Researcher: The target is the flagellar protein FliT from Methylophaga lonarensis: MSLMSELKKTIGQGIALSERLIQIAEQGDWEVFQKLEPQRQALVKQLDVSTVDPDEVTQVREGLAQLISLNEQLEQLCQSQRTELLQQLQLLKKSDKARKAYQE

The starting nanobody, numbered sequentially along its chain, is: QVQLVESGGGLVQAGGSLRLSCGASGTISDLLAMGWYRQASGKQRELVASITIDGIINYADSVKGRFTISRDNAKNTVYLQMNSLKPEDTAVYYCKAIDLEGGRLVLYWGQGTQVTVSS

Backbone model:
Amino acid sequence: MSLMSELKKTIGQGIALSERLIQIAEQGDWEVFQKLEPQRQALVKQLDVSTVDPDEVTQVREGLAQLISLNEQLEQLCQSQRTELLQQLQLLKKSDKARKAYQE
Amino acid sequence: QVQLVESGGGLVQAGGSLRLSCGASGTISDLLAMGWYRQASGKQRELVASITIDGIINYADSVKGRFTISRDNAKNTVYLQMNSLKPEDTAVYYCKAIDLEGGRLVLYWGQGTQVTVSS
């Protein structure tokens, strides 16, 4: 399989996994998300177009742009989840402080 | 190396409008994407809108229908038209660009422009 063919395959796999992860995050399945996100990151790290002829780069440009867009959507979804978790932790801290004060 | 310069921020009353601009200059190789992020005081930087070189557009849900991103490829410039502004839109707005240089994705950030929406 040529270097260009392997690159296109890796980009396609990255896109498919990113789209799947967006759906998983939207459904709130964060346990499944945490199992799969490392696989997406590994695929992105494999991307290297440094040896590709400039004329050939145009063949993957759209796929790279799509990966960028999907990564931005995933970052937004993850940021929203982090905010929710921080709010839950703040509520737990207030409950624990009230419990300790009540005992005293 | 790419430089990003934002303009168009300022103070506006709720319900008002602003138009942000971000021009990219310097040694540009293949500018795959440009966009806008914002950071309110005490919060994480978040996506507002992005546009790829092939016209794929993303909006944050909180701005859909109110904000419009566009791109002038000839000028390497991205615009954000912000309508029906709300106090919660108050933030520093950062331009982001992604250039494909030497086979690697390189991210660039502008210095930011303040948008303040008063009630």

Modeller: All structures and outcomes here are computational predictions, untested by experiment.

Researcher: What does Asn58→Lys do in the binder's CDR2?

Modeller: Predicted affinity falls. Neither version settles into a reliable pose, so contacts cannot explain why. The starting design remains the reference, the best so far.

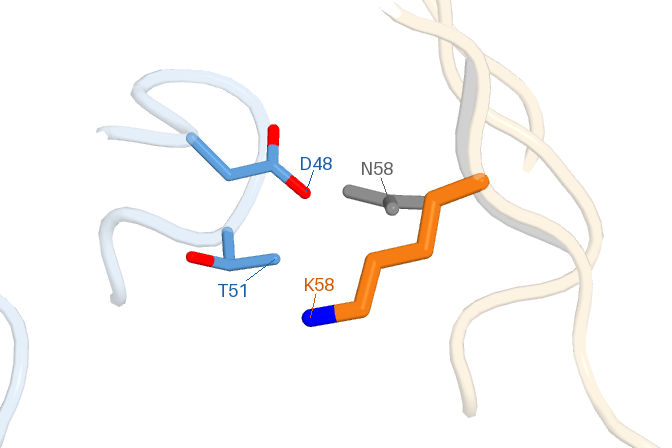
Asn58→Lys near target Asp48 and Thr51, with the old binder laid onto the new pose, the old side chain gray, the new one orange and target residues blue. These views use one predicted model apiece and draw its polar contacts as dashes; the text follows the consensus of the predictions, so the two can differ.

Researcher: And Ser50→Asp, also in CDR2?

Modeller: It is predicted to be harmful. The binding pose is uncertain before and after, leaving the cause open.

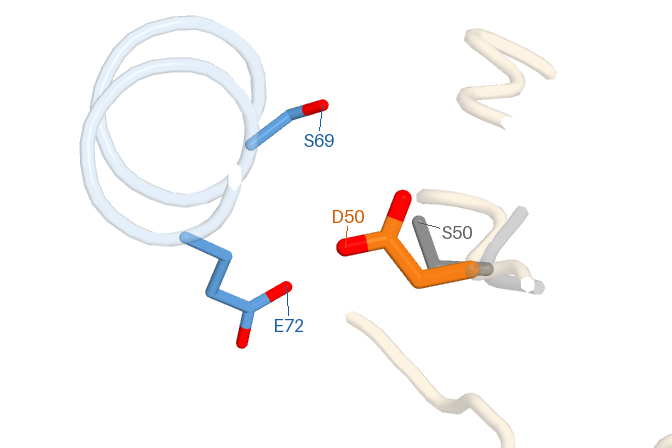
Ser50→Asp with target Ser69 and Glu72.

Researcher: What about Asn58→Leu?

Modeller: Predicted affinity rises, and this becomes the reference. A credible pose now emerges, with Leu58 resting against the target's Glu72 and Gln73. Their side chains have nonpolar stems, which may suit leucine better than polar asparagine or charged lysine.

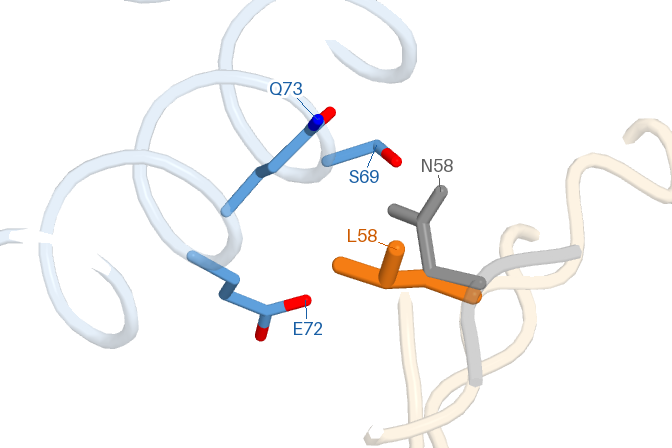
Asn58→Leu with target Ser69, Glu72 and Gln73.

Researcher: How does Arg104→Leu fare in CDR3?

Modeller: The mutation is predicted to be harmful. Arg104 only grazes the target's Leu47 and Asp48, yet with leucine the pose becomes uncertain. A positive charge near that aspartate may matter more than the light contact suggests.

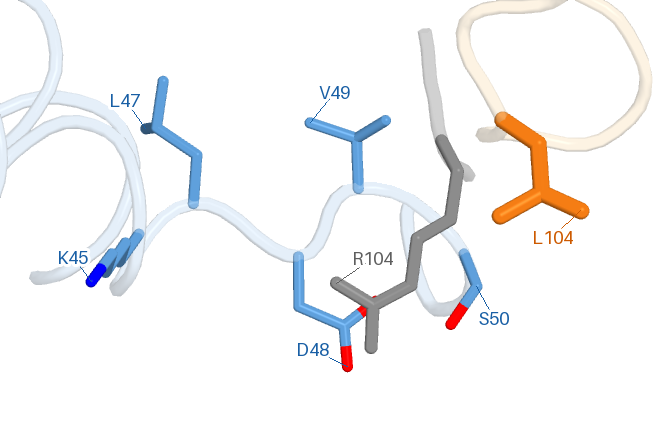
Arg104→Leu with target Lys45, Leu47, Asp48, Val49 and Ser50.

Researcher: What happens with Asp54→Asn in CDR2?

Modeller: This is predicted to be helpful. Asp54 sits against the target's Glu62, bringing negative charges together, while neutral asparagine just brushes Glu62 and Ala65. Relief of that repulsion probably outweighs the loss of packing by binder Leu32 and Ile53 against target Arg61. The reference now carries Leu58 and Asn54.

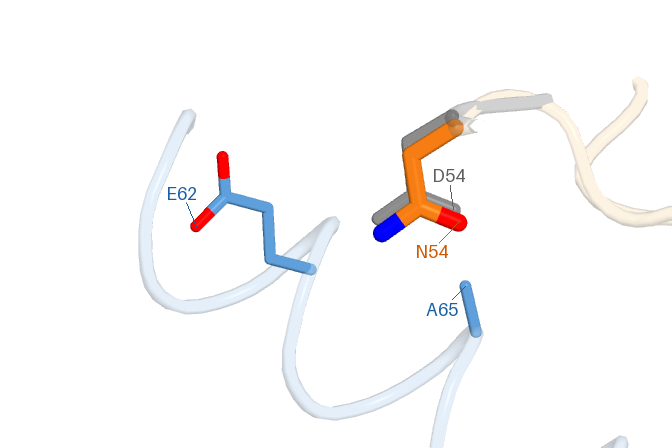
Asp54→Asn with target Glu62 and Ala65.

Researcher: And Gly103→Thr in CDR3?

Modeller: Predicted affinity falls. Glycine makes a backbone-to-backbone hydrogen bond with Val49, in a target loop. Threonine also bonds to that backbone and leans on Val49 and Ser50, but binder Leu100 loses its packing with target Val49, and Leu105 with target Ile68. Accommodating a side chain seems to displace the rest of CDR3.

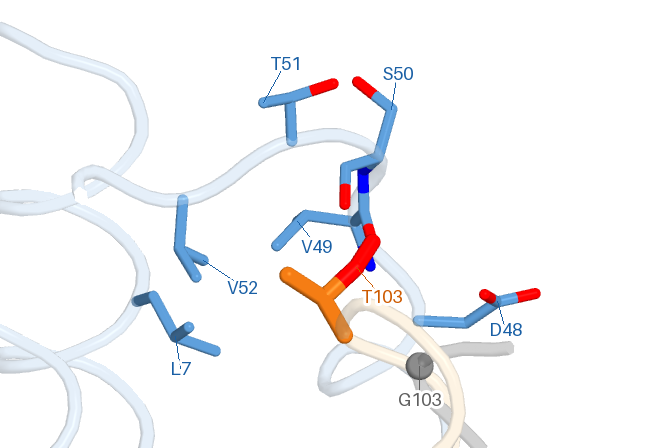
Gly103→Thr with target Leu7 and the stretch from Asp48 to Val52.

Researcher: What does Asp30→Arg do in CDR1?

Modeller: Predicted affinity falls sharply. Asp30 forms a salt bridge with the target's Arg61, and the variant has no dependable pose. Reversing the charge presumably turns attraction into repulsion.

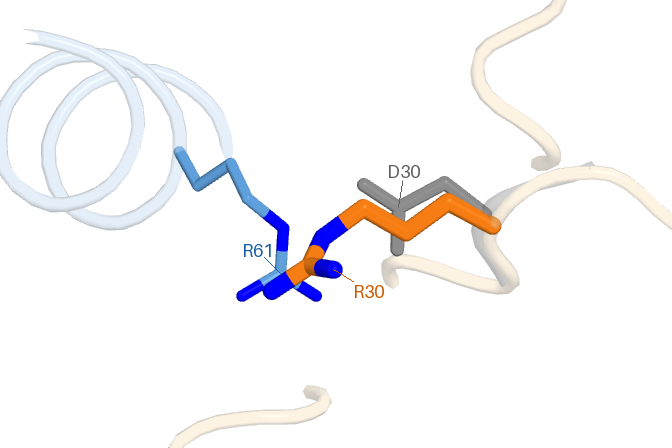
Asp30→Arg with target Arg61, the variant laid onto the earlier design's pose.

Researcher: How about Thr52→Ala in CDR2?

Modeller: It is predicted to be harmful. Threonine nestles against the target's Ala65, whereas the smaller alanine hardly reaches Ala65 and Ser69. Elsewhere, binder Gln44 gains a hydrogen bond to target Arg82, Ile53 meets target Arg61, and Leu58 meets target Ser69. These gains apparently cannot offset the looser fit at Ala65.

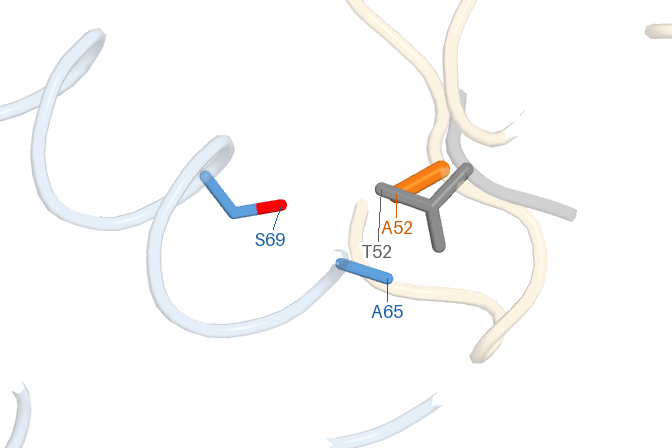
Thr52→Ala with target Ala65 and Ser69.

Researcher: What comes of Leu32→Trp in CDR1?

Modeller: A large drop in predicted affinity. Leu32 lies against Leu64 and Ile68, a hydrophobic patch on a target helix. Tryptophan leaves the pose unresolved, probably because its ring is too bulky for the space.

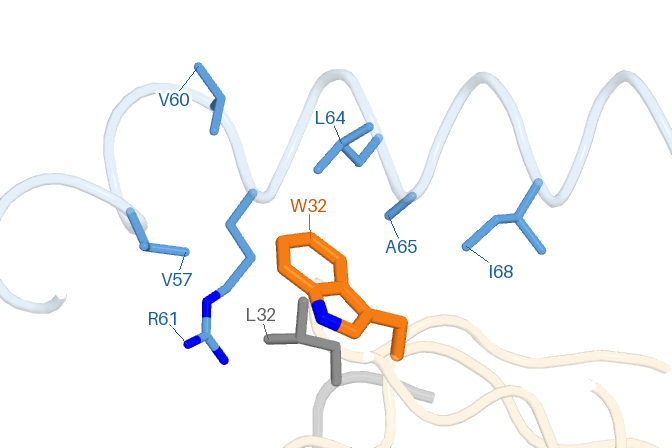
Leu32→Trp with target Val57, Val60, Arg61, Leu64, Ala65 and Ile68.

Researcher: And Leu32→Pro?

Modeller: That is predicted to be very harmful, and again no clear pose forms. Proline lacks leucine's reach toward the patch and restricts the backbone. Together, these rounds suggest that the position needs the right shape as well as nonpolar character.

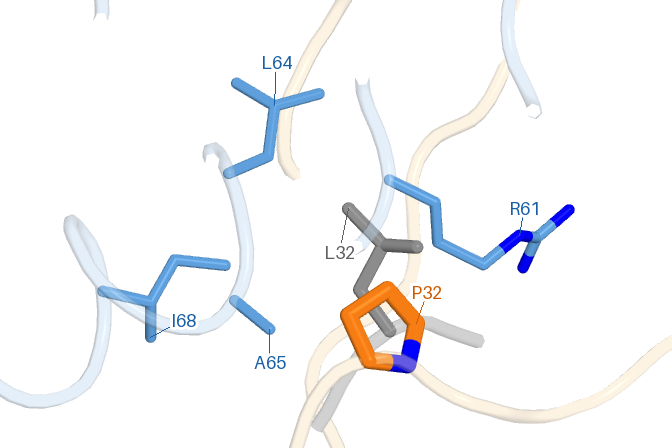
Leu32→Pro with target Arg61, Leu64, Ala65 and Ile68.

Researcher: What about Gly102→Asn in CDR3?

Modeller: It is predicted to be harmless, though no gain, so the reference keeps glycine. Gly102 skims the target's Ser50, and asparagine skims Asp48 and Ser50. The position seems peripheral enough to accept a small polar side chain.

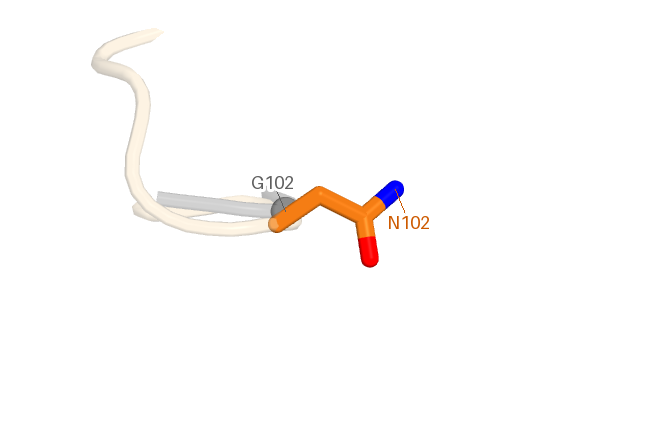
Gly102→Asn, with no target residue close enough to be drawn.

Researcher: How does Leu100→Lys fare in the same loop?

Modeller: Predicted affinity falls steeply. Leu100 spans the target's Val49 and Leu64, and with lysine the binder has no convincing pose. Placing a charge among those hydrophobic side chains is likely costly.

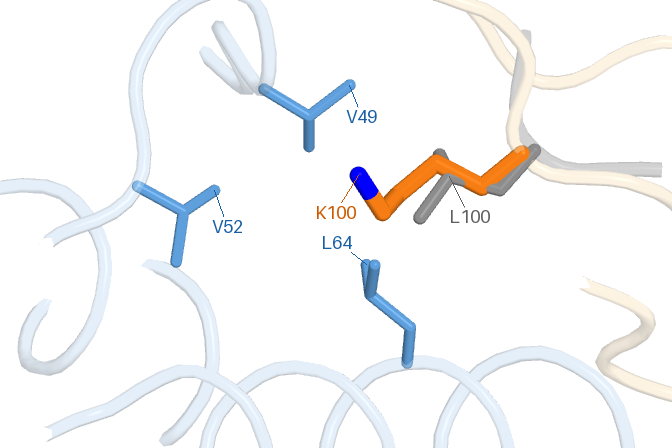
Leu100→Lys with target Val49, Val52 and Leu64.

Researcher: And Leu100→His?

Modeller: This is predicted to be strongly harmful too. Histidine keeps contact with target Leu64 but exchanges Val49 for Val57, while binder Leu32 and Ile53 regain packing with target Arg61. A polar ring seems a poor replacement for leucine in these greasy surroundings, even with new contacts nearby.

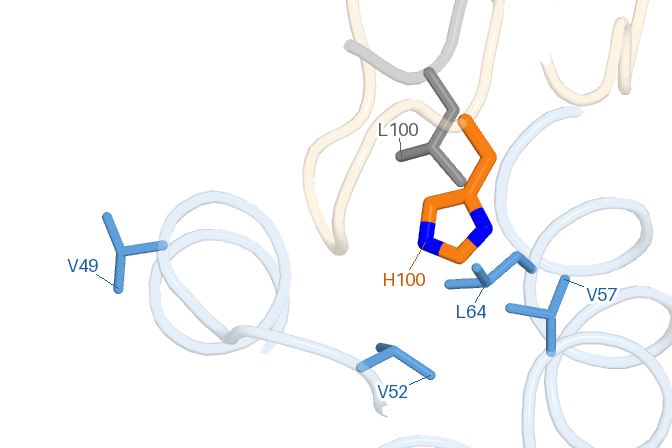
Leu100→His with target Val49, Val52, Val57 and Leu64.

Researcher: What does Ile56→Trp do in CDR2?

Modeller: Predicted affinity falls. Both side chains lie against the target's Gln66, and binder Leu32 picks up contact with target Arg61. The larger ring finds no new partner, but the contacts do not explain the decline.

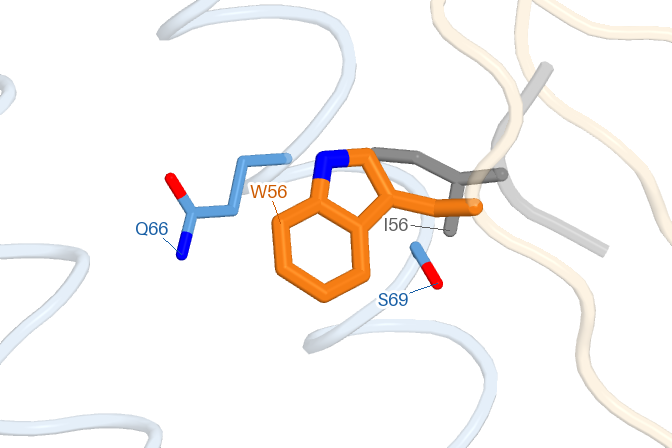
Ile56→Trp with target Gln66 and Ser69.

Researcher: What happens with Leu105→Asn in CDR3?

Modeller: The mutation is predicted to be severely harmful. Leu105 presses against the target's Ile68, and asparagine leaves the pose in doubt. A shorter, polar amide probably cannot cover that hydrophobic surface.

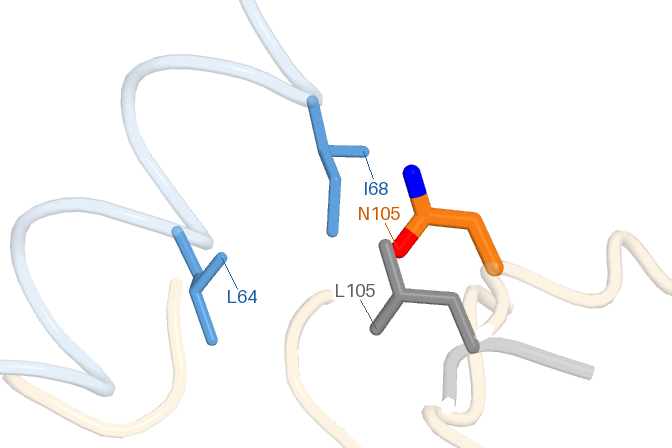
Leu105→Asn with target Leu64 and Ile68.

Researcher: How about Ile53→Gln in CDR2?

Modeller: Predicted affinity is essentially unchanged, and the reference stays. Isoleucine makes only glancing contact with the target's Arg61, while glutamine lies against it more fully. That closer contact alone appears to be worth little.

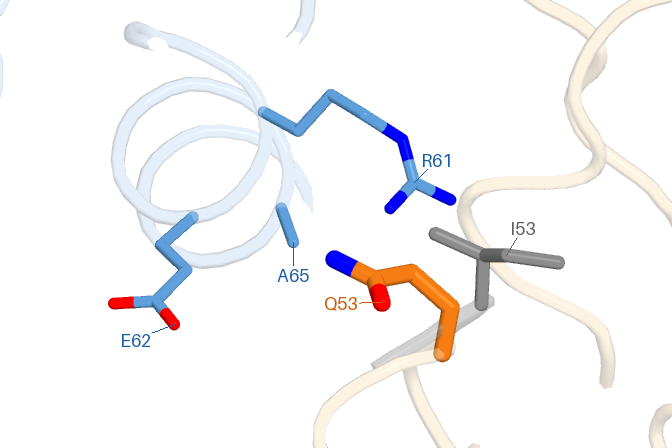
Ile53→Gln with target Arg61, Glu62 and Ala65.

Researcher: And Gly103→Tyr in CDR3?

Modeller: Predicted affinity falls a long way. Where glycine holds the backbone of target Val49, tyrosine yields no trustworthy pose. As with threonine, the likely trouble is fitting a side chain where the backbones approach so closely.

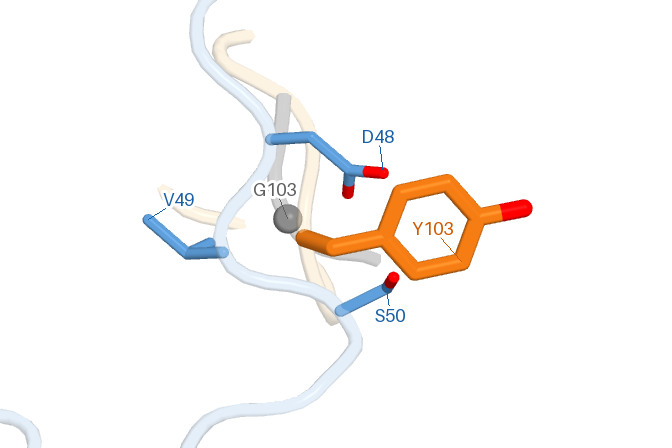
Gly103→Tyr with target Asp48, Val49 and Ser50.

Researcher: What does Ile53→Phe do?

Modeller: Predicted affinity rises markedly, and Phe53 joins Leu58 and Asn54 in the reference. Isoleucine scarcely reaches the target's Arg61, but phenylalanine spreads across Arg61, Glu62 and Ala65. The broad ring probably covers more of the helix than isoleucine or glutamine can, and aromatic faces pair well with arginine.

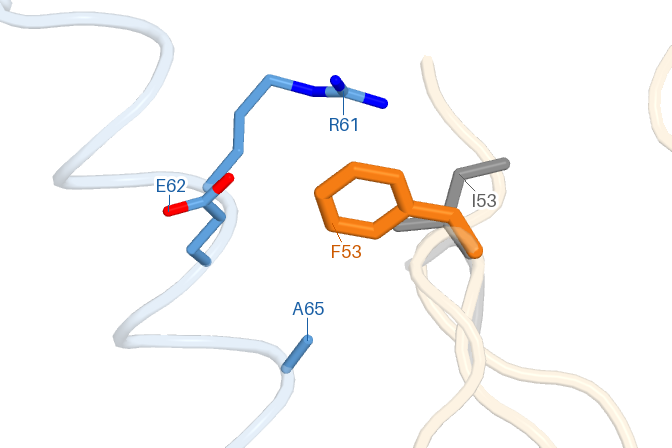
Ile53→Phe with target Arg61, Glu62 and Ala65.

Researcher: And Phe53→Ser?

Modeller: It is predicted to be harmful, so phenylalanine stays. Serine makes a hydrogen bond to the target's Arg61 but gives up the ring's packing across the helix. An exposed hydrogen bond competes with water and seems unable to replace that coverage.

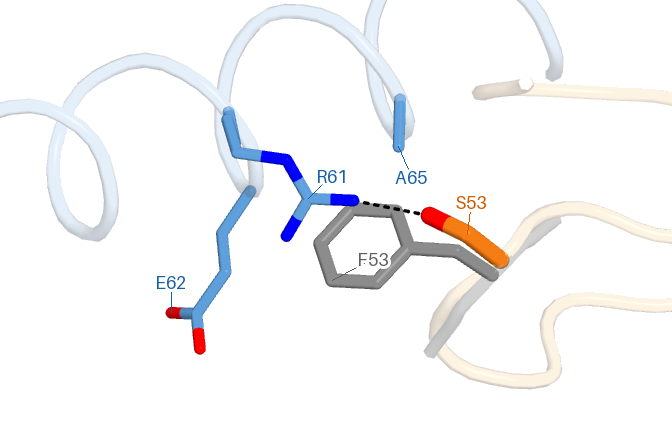
Phe53→Ser with target Arg61, Glu62 and Ala65.

Researcher: Which design is best overall?

Modeller: The one carrying Ile53→Phe/Asp54→Asn/Asn58→Leu, all in CDR2. Its predicted affinity is far above the start's, and its modelled interface is confident. Its sequence is: QVQLVESGGGLVQAGGSLRLSCGASGTISDLLAMGWYRQASGKQRELVASITFNGIILYADSVKGRFTISRDNAKNTVYLQMNSLKPEDTAVYYCKAIDLEGGRLVLYWGQGTQVTVSS

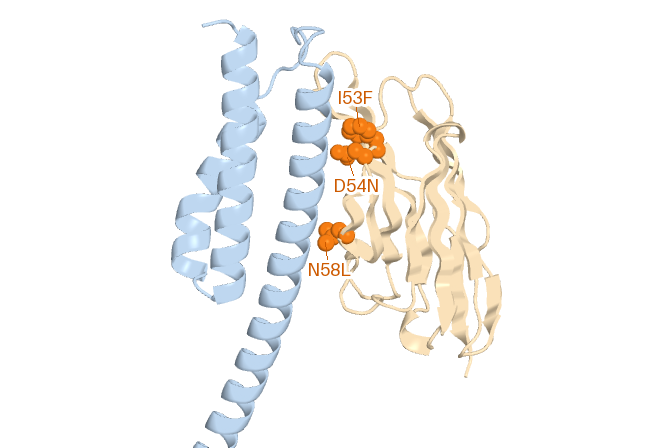
The final complex, with the target pale blue, the binder pale orange and side chains that differ from the start as orange spheres.

Researcher: What does this target want from a binder?

Modeller: The predictions favor nonpolar cover for the target's Val49, Leu64 and Ile68. Binder Leu32, Leu100 and Leu105 provide it, and every replacement tried for them is very costly. Binder Ala33 and Ile98 also meet target Ile68, though neither is varied here.

Along the same target helix, the predictions favor an aromatic ring at binder position 53 over Arg61, Glu62 and Ala65, threonine at 52 against Ala65, isoleucine at 56 against Gln66, and leucine at 58 against Glu72 and Gln73.

They also favor compatible charges: binder Asp30 opposite target Arg61, a neutral residue at 54 near target Glu62, and Arg104 retained near target Asp48. In the final model, target Glu72 takes a salt bridge from binder Lys96 and a hydrogen bond from binder Ser50. Binder position 103 does best as glycine, bonded to the backbone of target Val49.

The things to avoid are like charges facing each other, polar groups on the hydrophobic patch, tryptophan or proline at binder position 32, and extra bulk at 56 or 103.